# Designing a nanobody against the Act acyl carrier protein

An aspartate sits on a helix near the C-terminus of the Act minimal PKS acyl carrier protein from Actinomycetes, its negative charge set between two arginines. What should a nanobody offer such a surface?

The target sequence: MNTTMTIDELREILVACAGGGDDEDGLRGDISDVTFEELGYDSLALIETAARLRLDHDVVVPDEEIAQLRTPRDLLDRINSQIGV

The starting nanobody: QVQLQESGGGLVQTGGSLRLSCKASGRTFSAYLMAWSRQAPGKQREFVASIYWDGVTAYYSGSVKGRFTVSRDNAKETVYLQMNDLKPEDSAVYYCAALYRDDDGNYYPSDKYWGRGTQVTVSS

Folding the sequences together gives this model.
Amino acid sequence: MNTTMTIDELREILVACAGGGDDEDGLRGDISDVTFEELGYDSLALIETAARLRLDHDVVVPDEEIAQLRTPRDLLDRINSQIGV
Amino acid sequence: QVQLQESGGGLVQTGGSLRLSCKASGRTFSAYLMAWSRQAPGKQREFVASIYWDGVTAYYSGSVKGRFTVSRDNAKETVYLQMNDLKPEDSAVYYCAALYRDDDGNYYPSDKYWGRGTQVTVSS
């Protein structure tokens, strides 16, 4: 897998994991440094995000690790650190 | 634009050690996520290790964790891979990669760069 994930692609994944919450709620604009807590993502939502990354994108971020990431920027960096170079 | 040049490969016995280097030339080395991958004959290229621009945060594939250490020296614009306890399964061409991250934290697929590779051969 040689694809590099962009912040826009991550936004789309996060929107899908919010259980139908749409982007007018707070995922519009630059979310990179907004904490997941401020974005309304609890540990369950982050675990759902980890599952979707694994199933749909072949990216493994362990549940215990994703729950400790604080912002979309941190998650994007973690994802791209292992997407096949 | 970045050019990457790996060095340090060679022939080593099982249980031995090698240190690979990857010299980057180009702008703003400190903005790049640096990584190592490898490809053995007849296999797909696989991720080995990566290191963030901070020189501290690193990730490893399961097959090398505990044996390999990635590091970087931003002043020398170089990333390293220390490979210890080498096994025949580690024989491959090792590639250095650089992934640009802009000031806003965005990644662009066109800003990924690869080295030419360096051969590592581990004999029994």

Residues are numbered sequentially along each chain, not by an antibody scheme. All structures and binding effects here are computed, and none has been tested experimentally.

That aspartate is the target's Asp77, which the binder initially meets with CDR2 and CDR3. Each candidate is compared with the parent, the best design so far. Edited residues always belong to the binder.

## Tyr59 to Trp, Arg101 to Lys, Gly105 to Ser

What follows from these fairly conservative edits in CDR2 and CDR3? Predicted affinity falls sharply, and no dependable binding pose emerges. In the parent, Tyr59 rests on the target's Arg78 and Ser81, Arg101 forms a salt bridge with Asp77, and Gly105 grazes Arg73 and Leu76. A larger ring, an altered charged group or a less flexible loop could each be responsible.

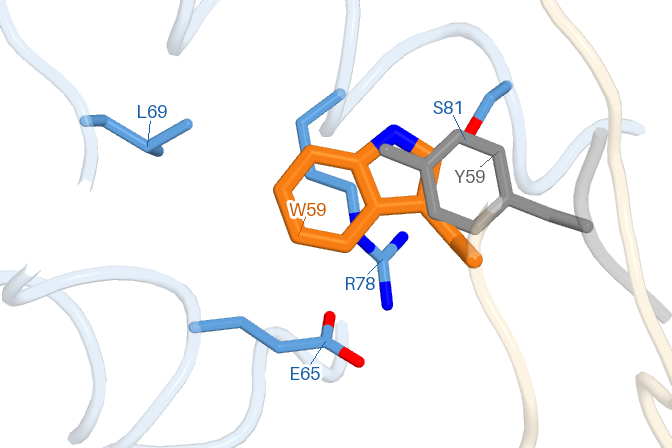
Tyr59 to Trp near Arg78 and Ser81, with the old side chain gray, the new one orange and target residues blue. Dashes in these pictures mark polar contacts in a single prediction; the discussion ignores those that don't recur across predictions.

## Ser50 to Asp, Ala97 to Leu, Tyr107 to Ala

How does a new charge in CDR2 fare alongside two size changes in CDR3? The combination is predicted to impair binding severely, leaving the pose uncertain. Ser50 donated a hydrogen bond to the target's Ser81 backbone, which a carboxylate cannot do. Tyr107 lay against Thr4, Leu76, Asp77 and Asn80 and hydrogen-bonded to Asp77, a reach alanine lacks. Ala97 had no lasting contact.

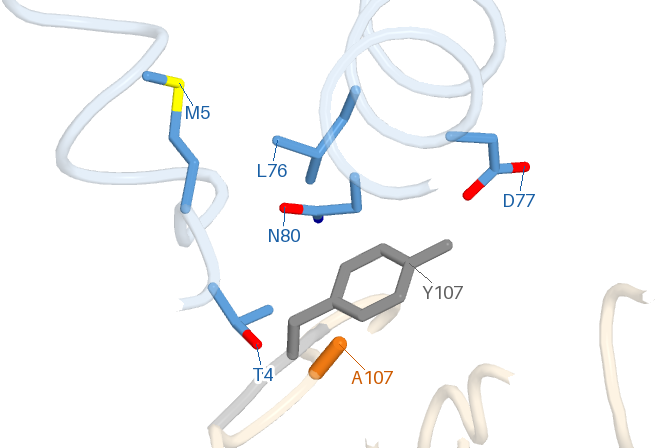
Tyr107 to Ala beside the target's Thr4, Leu76, Asp77 and Asn80.

## Ser110 to Val

Does a lone valine in CDR3 matter? The modelled interface deteriorates greatly, with no convincing placement of the binder. Ser110 made no consistent contact with the target, so contacts do not explain this. The branched side chain may alter the loop's shape.

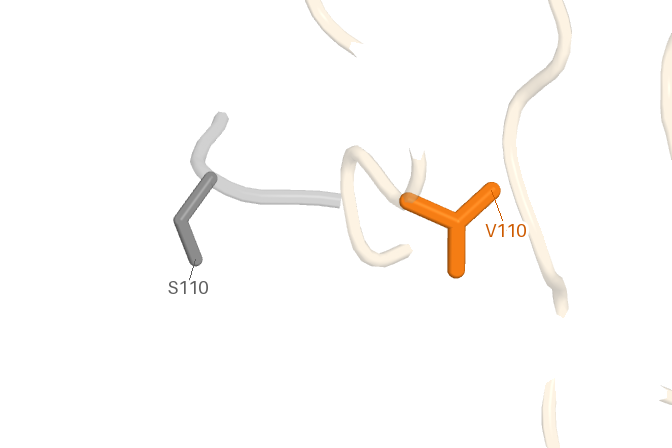
Ser110 to Val, overlaid on the parent's pose, with no target residue close enough to draw.

## Tyr107 to Asn

Can a small amide replace this CDR3 ring? The edit is predicted to diminish binding drastically, and the pose becomes unreliable. Asparagine can form hydrogen bonds, but probably cannot both cover the target's Thr4, Leu76 and Asn80 and reach Asp77.

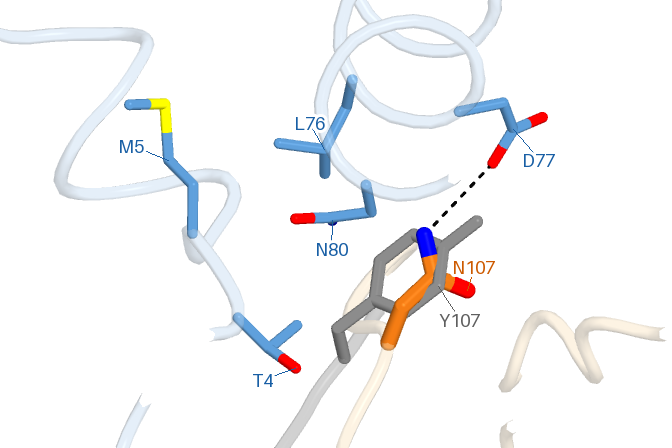
Tyr107 to Asn near the target's Thr4, Leu76, Asp77 and Asn80.

## Tyr59 to Ala

What if this CDR2 tyrosine shrinks to a methyl group? Predicted affinity falls steeply, with no settled pose. The ring lay against the target's Arg78 and Ser81, and this single edit suggests that the interface depends on that packing.

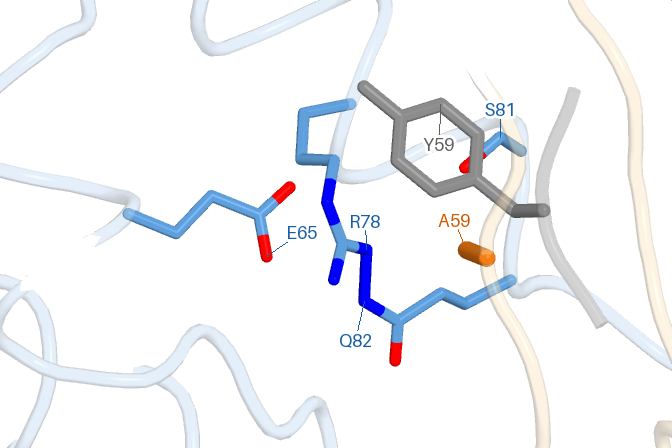
Tyr59 to Ala near the target's Arg78, Ser81 and Gln82.

## Ser50 to Tyr, Tyr107 to Arg, Lys112 to Arg

How are a ring in CDR2 and two arginines in CDR3 received? They are predicted to impair binding heavily, and the binder finds no clear position. Ser50 sat against the target's Ser81, where tyrosine may not fit. Arginine could pair with Asp77, but gives up Tyr107's ring. Lys112 had hydrogen-bonded to the Asn2 backbone.

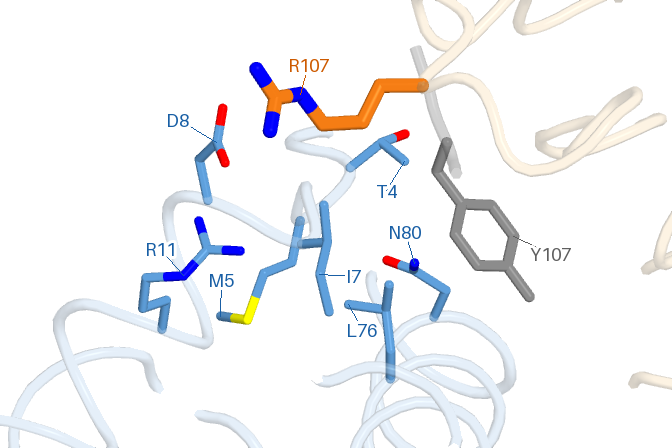
Tyr107 to Arg, overlaid on the parent's pose, near the target's Thr4, Arg11, Leu76 and Asn80.

## Leu99 to Gln, Gly105 to Ser, Pro109 to Tyr

What comes of adding polar groups along CDR3? The modelled interface deteriorates badly, and its geometry is left in doubt. Leu99 and Pro109 both leaned on the target's Thr4, and Leu99 also on Asn80. Replacing glycine and proline may reshape the loop as well, though the effects cannot be separated.

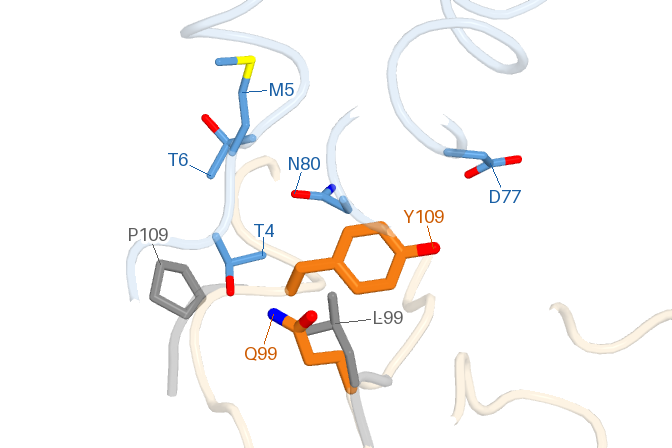
Pro109 to Tyr and Leu99 to Gln, overlaid on the parent's pose, near the target's Thr4 and Asn80.

## Tyr107 to Trp

Would a larger aromatic serve here? Predicted affinity falls a long way, and no trustworthy pose remains. Tryptophan offers ample surface but lacks the hydroxyl suited to the target's Asp77. Taken with asparagine, this suggests that the position needs tyrosine's particular shape and polar tip.

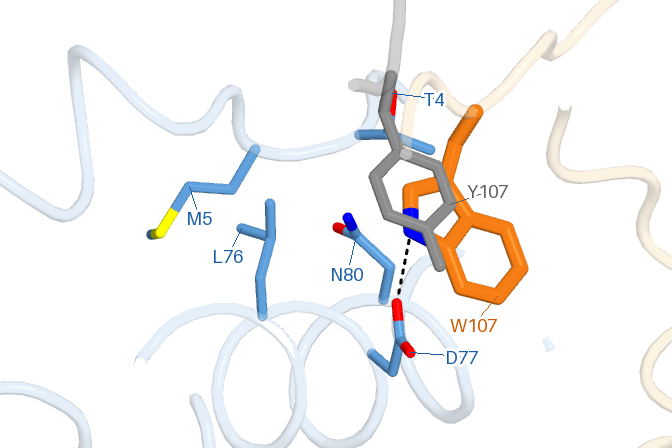
Tyr107 to Trp beside the target's Thr4, Leu76, Asp77 and Asn80.

## Tyr52 to Arg, Arg101 to Trp, Asp104 to Val

What happens when charges are redistributed across CDR2 and CDR3? The edits are predicted to diminish binding greatly, with no well-defined complex. Tyr52 hydrogen-bonded to the backbone of the target's Asp77 and Arg78, and Asp104 used its own backbone to bond with Arg73. Trp101 cannot keep the salt bridge to Asp77, and Arg52 may be repelled by Arg78.

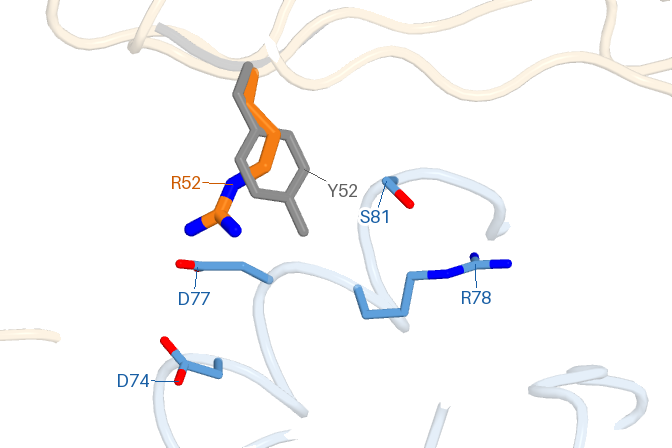
Tyr52 to Arg, overlaid on the parent's pose, near the target's Asp74, Asp77 and Arg78.

## Asp104 to Arg

What does reversing one CDR3 charge do? It is predicted to improve binding, and this candidate becomes the parent. The backbone hydrogen bond to the target's Arg73 persists and the side chain gains no contact, so the cause is unclear. A positive charge may suit a target that is acidic overall. In this model, the binder's Lys112 rests on the target's Ile83.

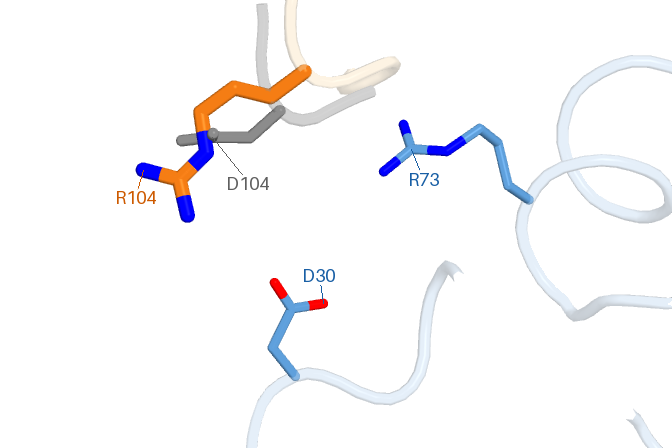
Asp104 to Arg near the target's Asp30 and Arg73.

## Tyr107 to Arg, Tyr108 to Glu, Lys112 to Leu

Can CDR3 trade two rings for charges and a lysine for leucine? Predicted affinity falls markedly, and the pose cannot be pinned down. Leucine might suit the target's Ile83, and Tyr108 only brushed Thr4. Losing Tyr107's packing and its bond to Asp77 is the likeliest cause, given the earlier single edits.

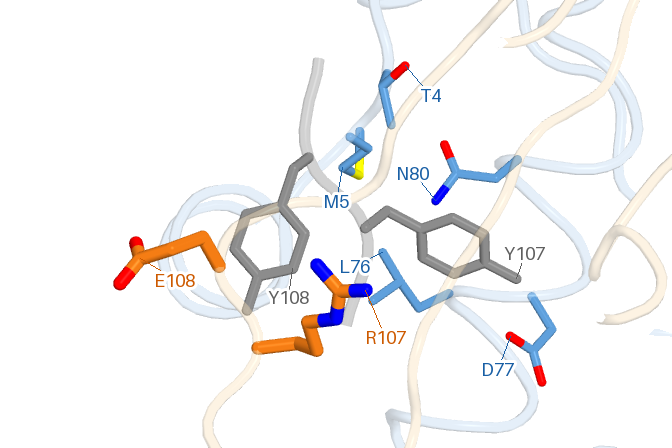
Tyr107 to Arg and Tyr108 to Glu, overlaid on the parent's pose, near the target's Thr4, Asp77 and Asn80.

## Arg104 to Ser, Tyr107 to Trp, Lys112 to Met

How does tryptophan fare when CDR3 also sheds two positive charges? The modelled interface deteriorates severely, yielding no credible pose. Serine could in principle keep the backbone bond to the target's Arg73, and methionine could cover Ile83. Trp107, however, was already very costly alone.

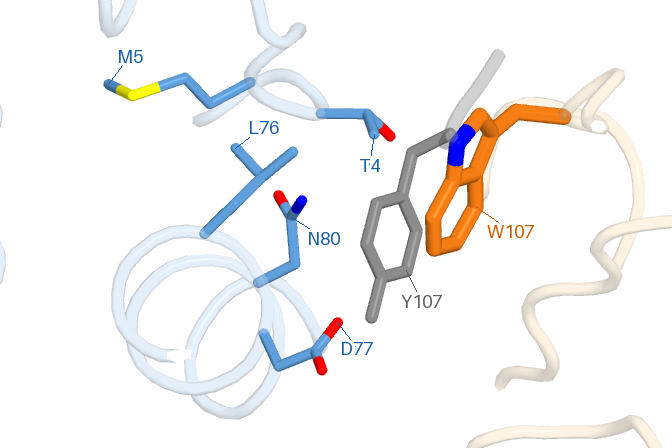
Tyr107 to Trp, overlaid on the parent's pose, near the target's Leu76, Asp77 and Asn80.

## Ala35 to Pro

What does proline do at the end of CDR1? It is predicted to impair binding strongly, and the binder's placement becomes doubtful. Ala35 has no persistent target contact in this parent, so lost contacts offer no explanation. Proline removes a backbone hydrogen-bond donor and might disturb the local strand.

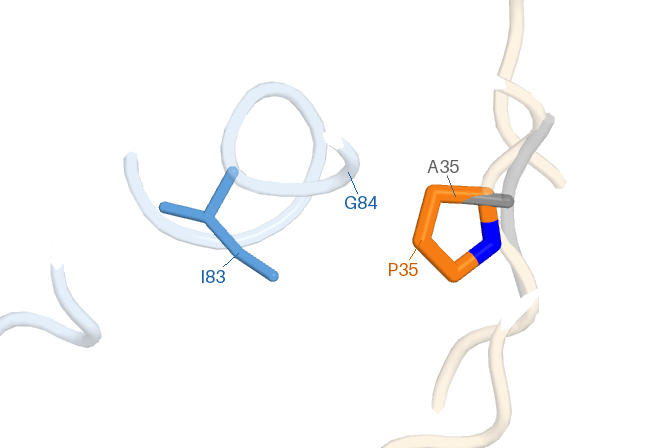
Ala35 to Pro, overlaid on the parent's pose, near the target's Ile83 and Gly84.

## Leu33 to Val, Leu99 to Val, Tyr107 to His

Will smaller side chains in CDR1 and CDR3 do? Predicted affinity falls, and the binder adopts a different pose. Val33 leaves the target's Ser81 and skims Ile47 and Ala51, while Val99 leaves Thr4 and Asn80 for Leu44, Ile47 and Glu48. His107 holds no steady contact, suggesting that the original site has lost its anchor.

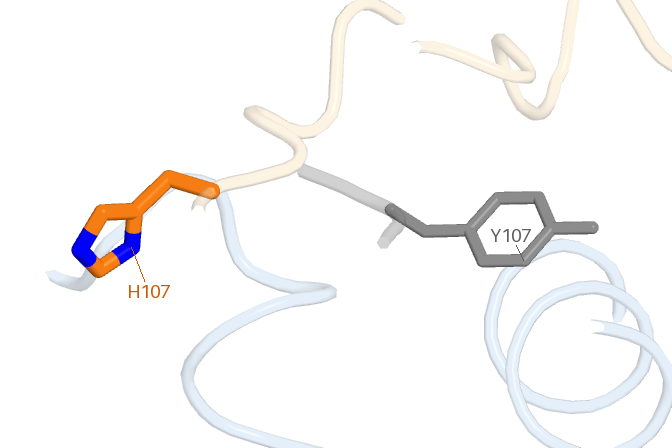
Tyr107 to His, with the old binder overlaid on the new pose and no target residue close enough to draw.

## Ser50 to Ala, Leu99 to Asp, Gly105 to Leu

What about removing a CDR2 hydroxyl while adding charge and bulk to CDR3? This is predicted to diminish binding sharply, with no reliable arrangement of the pair. Ala50 cannot offer serine's hydrogen bond to the target's Ser81. Asp99 puts a charge where leucine packed against Thr4 and Asn80, and Leu105 may crowd Arg73 and Leu76.

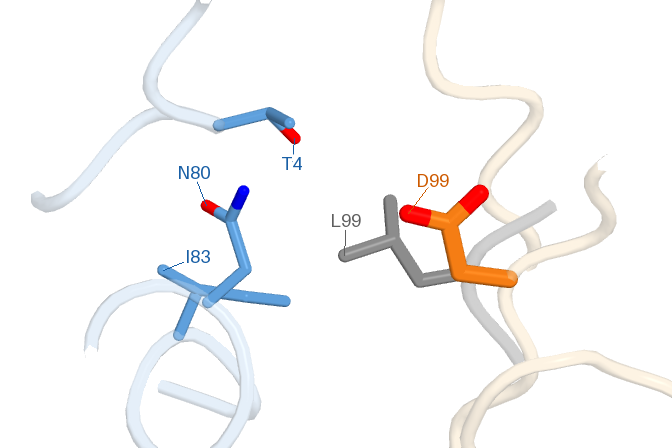
Leu99 to Asp, overlaid on the parent's pose, near the target's Thr4, Asn80 and Ile83.

## Ala35 to Pro, Tyr52 to Ile, Ser110 to Val

What happens with an edit in each CDR? Together they are predicted to boost binding greatly, and all three pass into the new parent. The pose shifts. Pro35 now rests on the target's Ser81, Ile52 gives up tyrosine's hydrogen bonds and only grazes Asp77, and Val110 has no regular contact.

The binder's Tyr32 and Leu33 move onto Asp77, with Tyr32 hydrogen-bonding to it. In exchange, Leu33 leaves Ser81, Phe47 leaves Gln82, and Ser50 loses its bond to the Ser81 backbone.

Pro35 and Val110 were each predicted to be very harmful alone, so context matters. Perhaps the smaller Ile52 permits the shift, but it was never tried by itself.

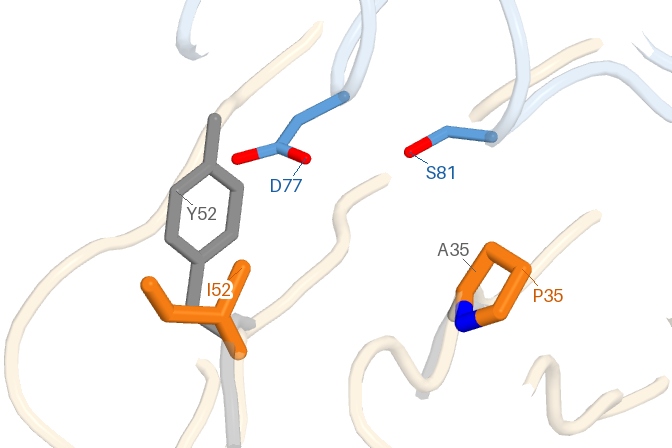
Tyr52 to Ile and Ala35 to Pro near the target's Asp77 and Ser81, with the old binder overlaid on the new pose.

## Tyr107 to Thr

Is a shorter hydroxyl-bearing side chain enough in the shifted pose? The modelled interface deteriorates. Thr107 keeps a backbone hydrogen bond to the target's Thr4 and gains a bond to Asn80, but loses the ring's packing and the bond to Asp77. The binder's Tyr59 also loses its bond to Asp77, suggesting that Tyr107 helps position it.

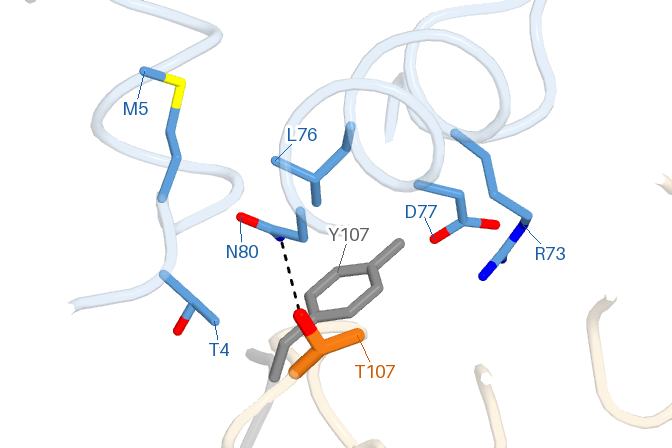
Tyr107 to Thr near the target's Thr4, Leu76, Asp77 and Asn80.

## Thr57 to Ala, Tyr59 to Arg, Tyr107 to Phe

Can arginine and phenylalanine replace the two tyrosines while a CDR2 threonine is trimmed? Predicted affinity falls steeply, and the pose is unresolved. Thr57 scarcely met the target's Asp74, but Tyr59 covered Leu69 and hydrogen-bonded to Asp74 and Asp77. Arginine may not reproduce that fit, and Phe107 lacks the hydroxyl for Asp77. Which loss dominates is unknown.

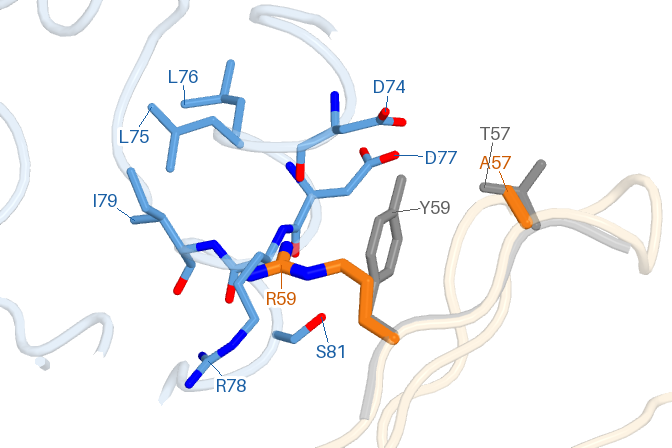
Tyr59 to Arg and Thr57 to Ala, overlaid on the parent's pose, near the target's Asp74, Asp77 and Arg78.

## What this target wants

The best design carries Ala35 to Pro, Tyr52 to Ile, Asp104 to Arg and Ser110 to Val. Its interface is modelled with confidence, and its predicted affinity is far above that of the start.

Its sequence: QVQLQESGGGLVQTGGSLRLSCKASGRTFSAYLMPWSRQAPGKQREFVASIIWDGVTAYYSGSVKGRFTVSRDNAKETVYLQMNDLKPEDSAVYYCAALYRDDRGNYYPVDKYWGRGTQVTVSS

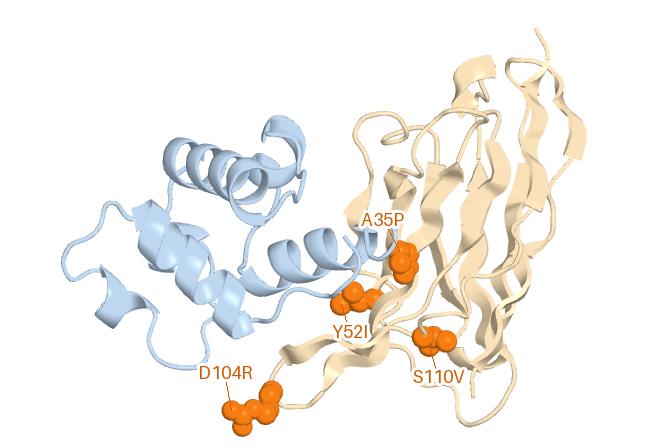
The final complex, with the target pale blue, the binder pale orange and side chains that differ from the start as orange spheres.

The predictions favor surrounding the target's Asp77 with tyrosines, which supply both packing and hydrogen bonds. The binder's Tyr107 spans Thr4, Leu76, Asp77 and Asn80, Tyr59 reaches Leu69, Asp74 and Asp77, and Tyr32 bonds to Arg73 and Asp77.

Around these, the models favor nonpolar contacts: Leu33 on the target's Asp77 and Asn80, Pro35 on Ser81, Phe47 on Arg78 and Ser81, and Leu99, Pro109 and Trp114 on Ile83. The small Ser50 adds a hydrogen bond to Ser81, and arginine is preferred to aspartate at binder position 104.

The predictions argue against replacing Tyr107, stripping the ring from Tyr59, or introducing Pro35 or Val110 alone. Those two helped only as part of a set with Ile52, in a shifted pose.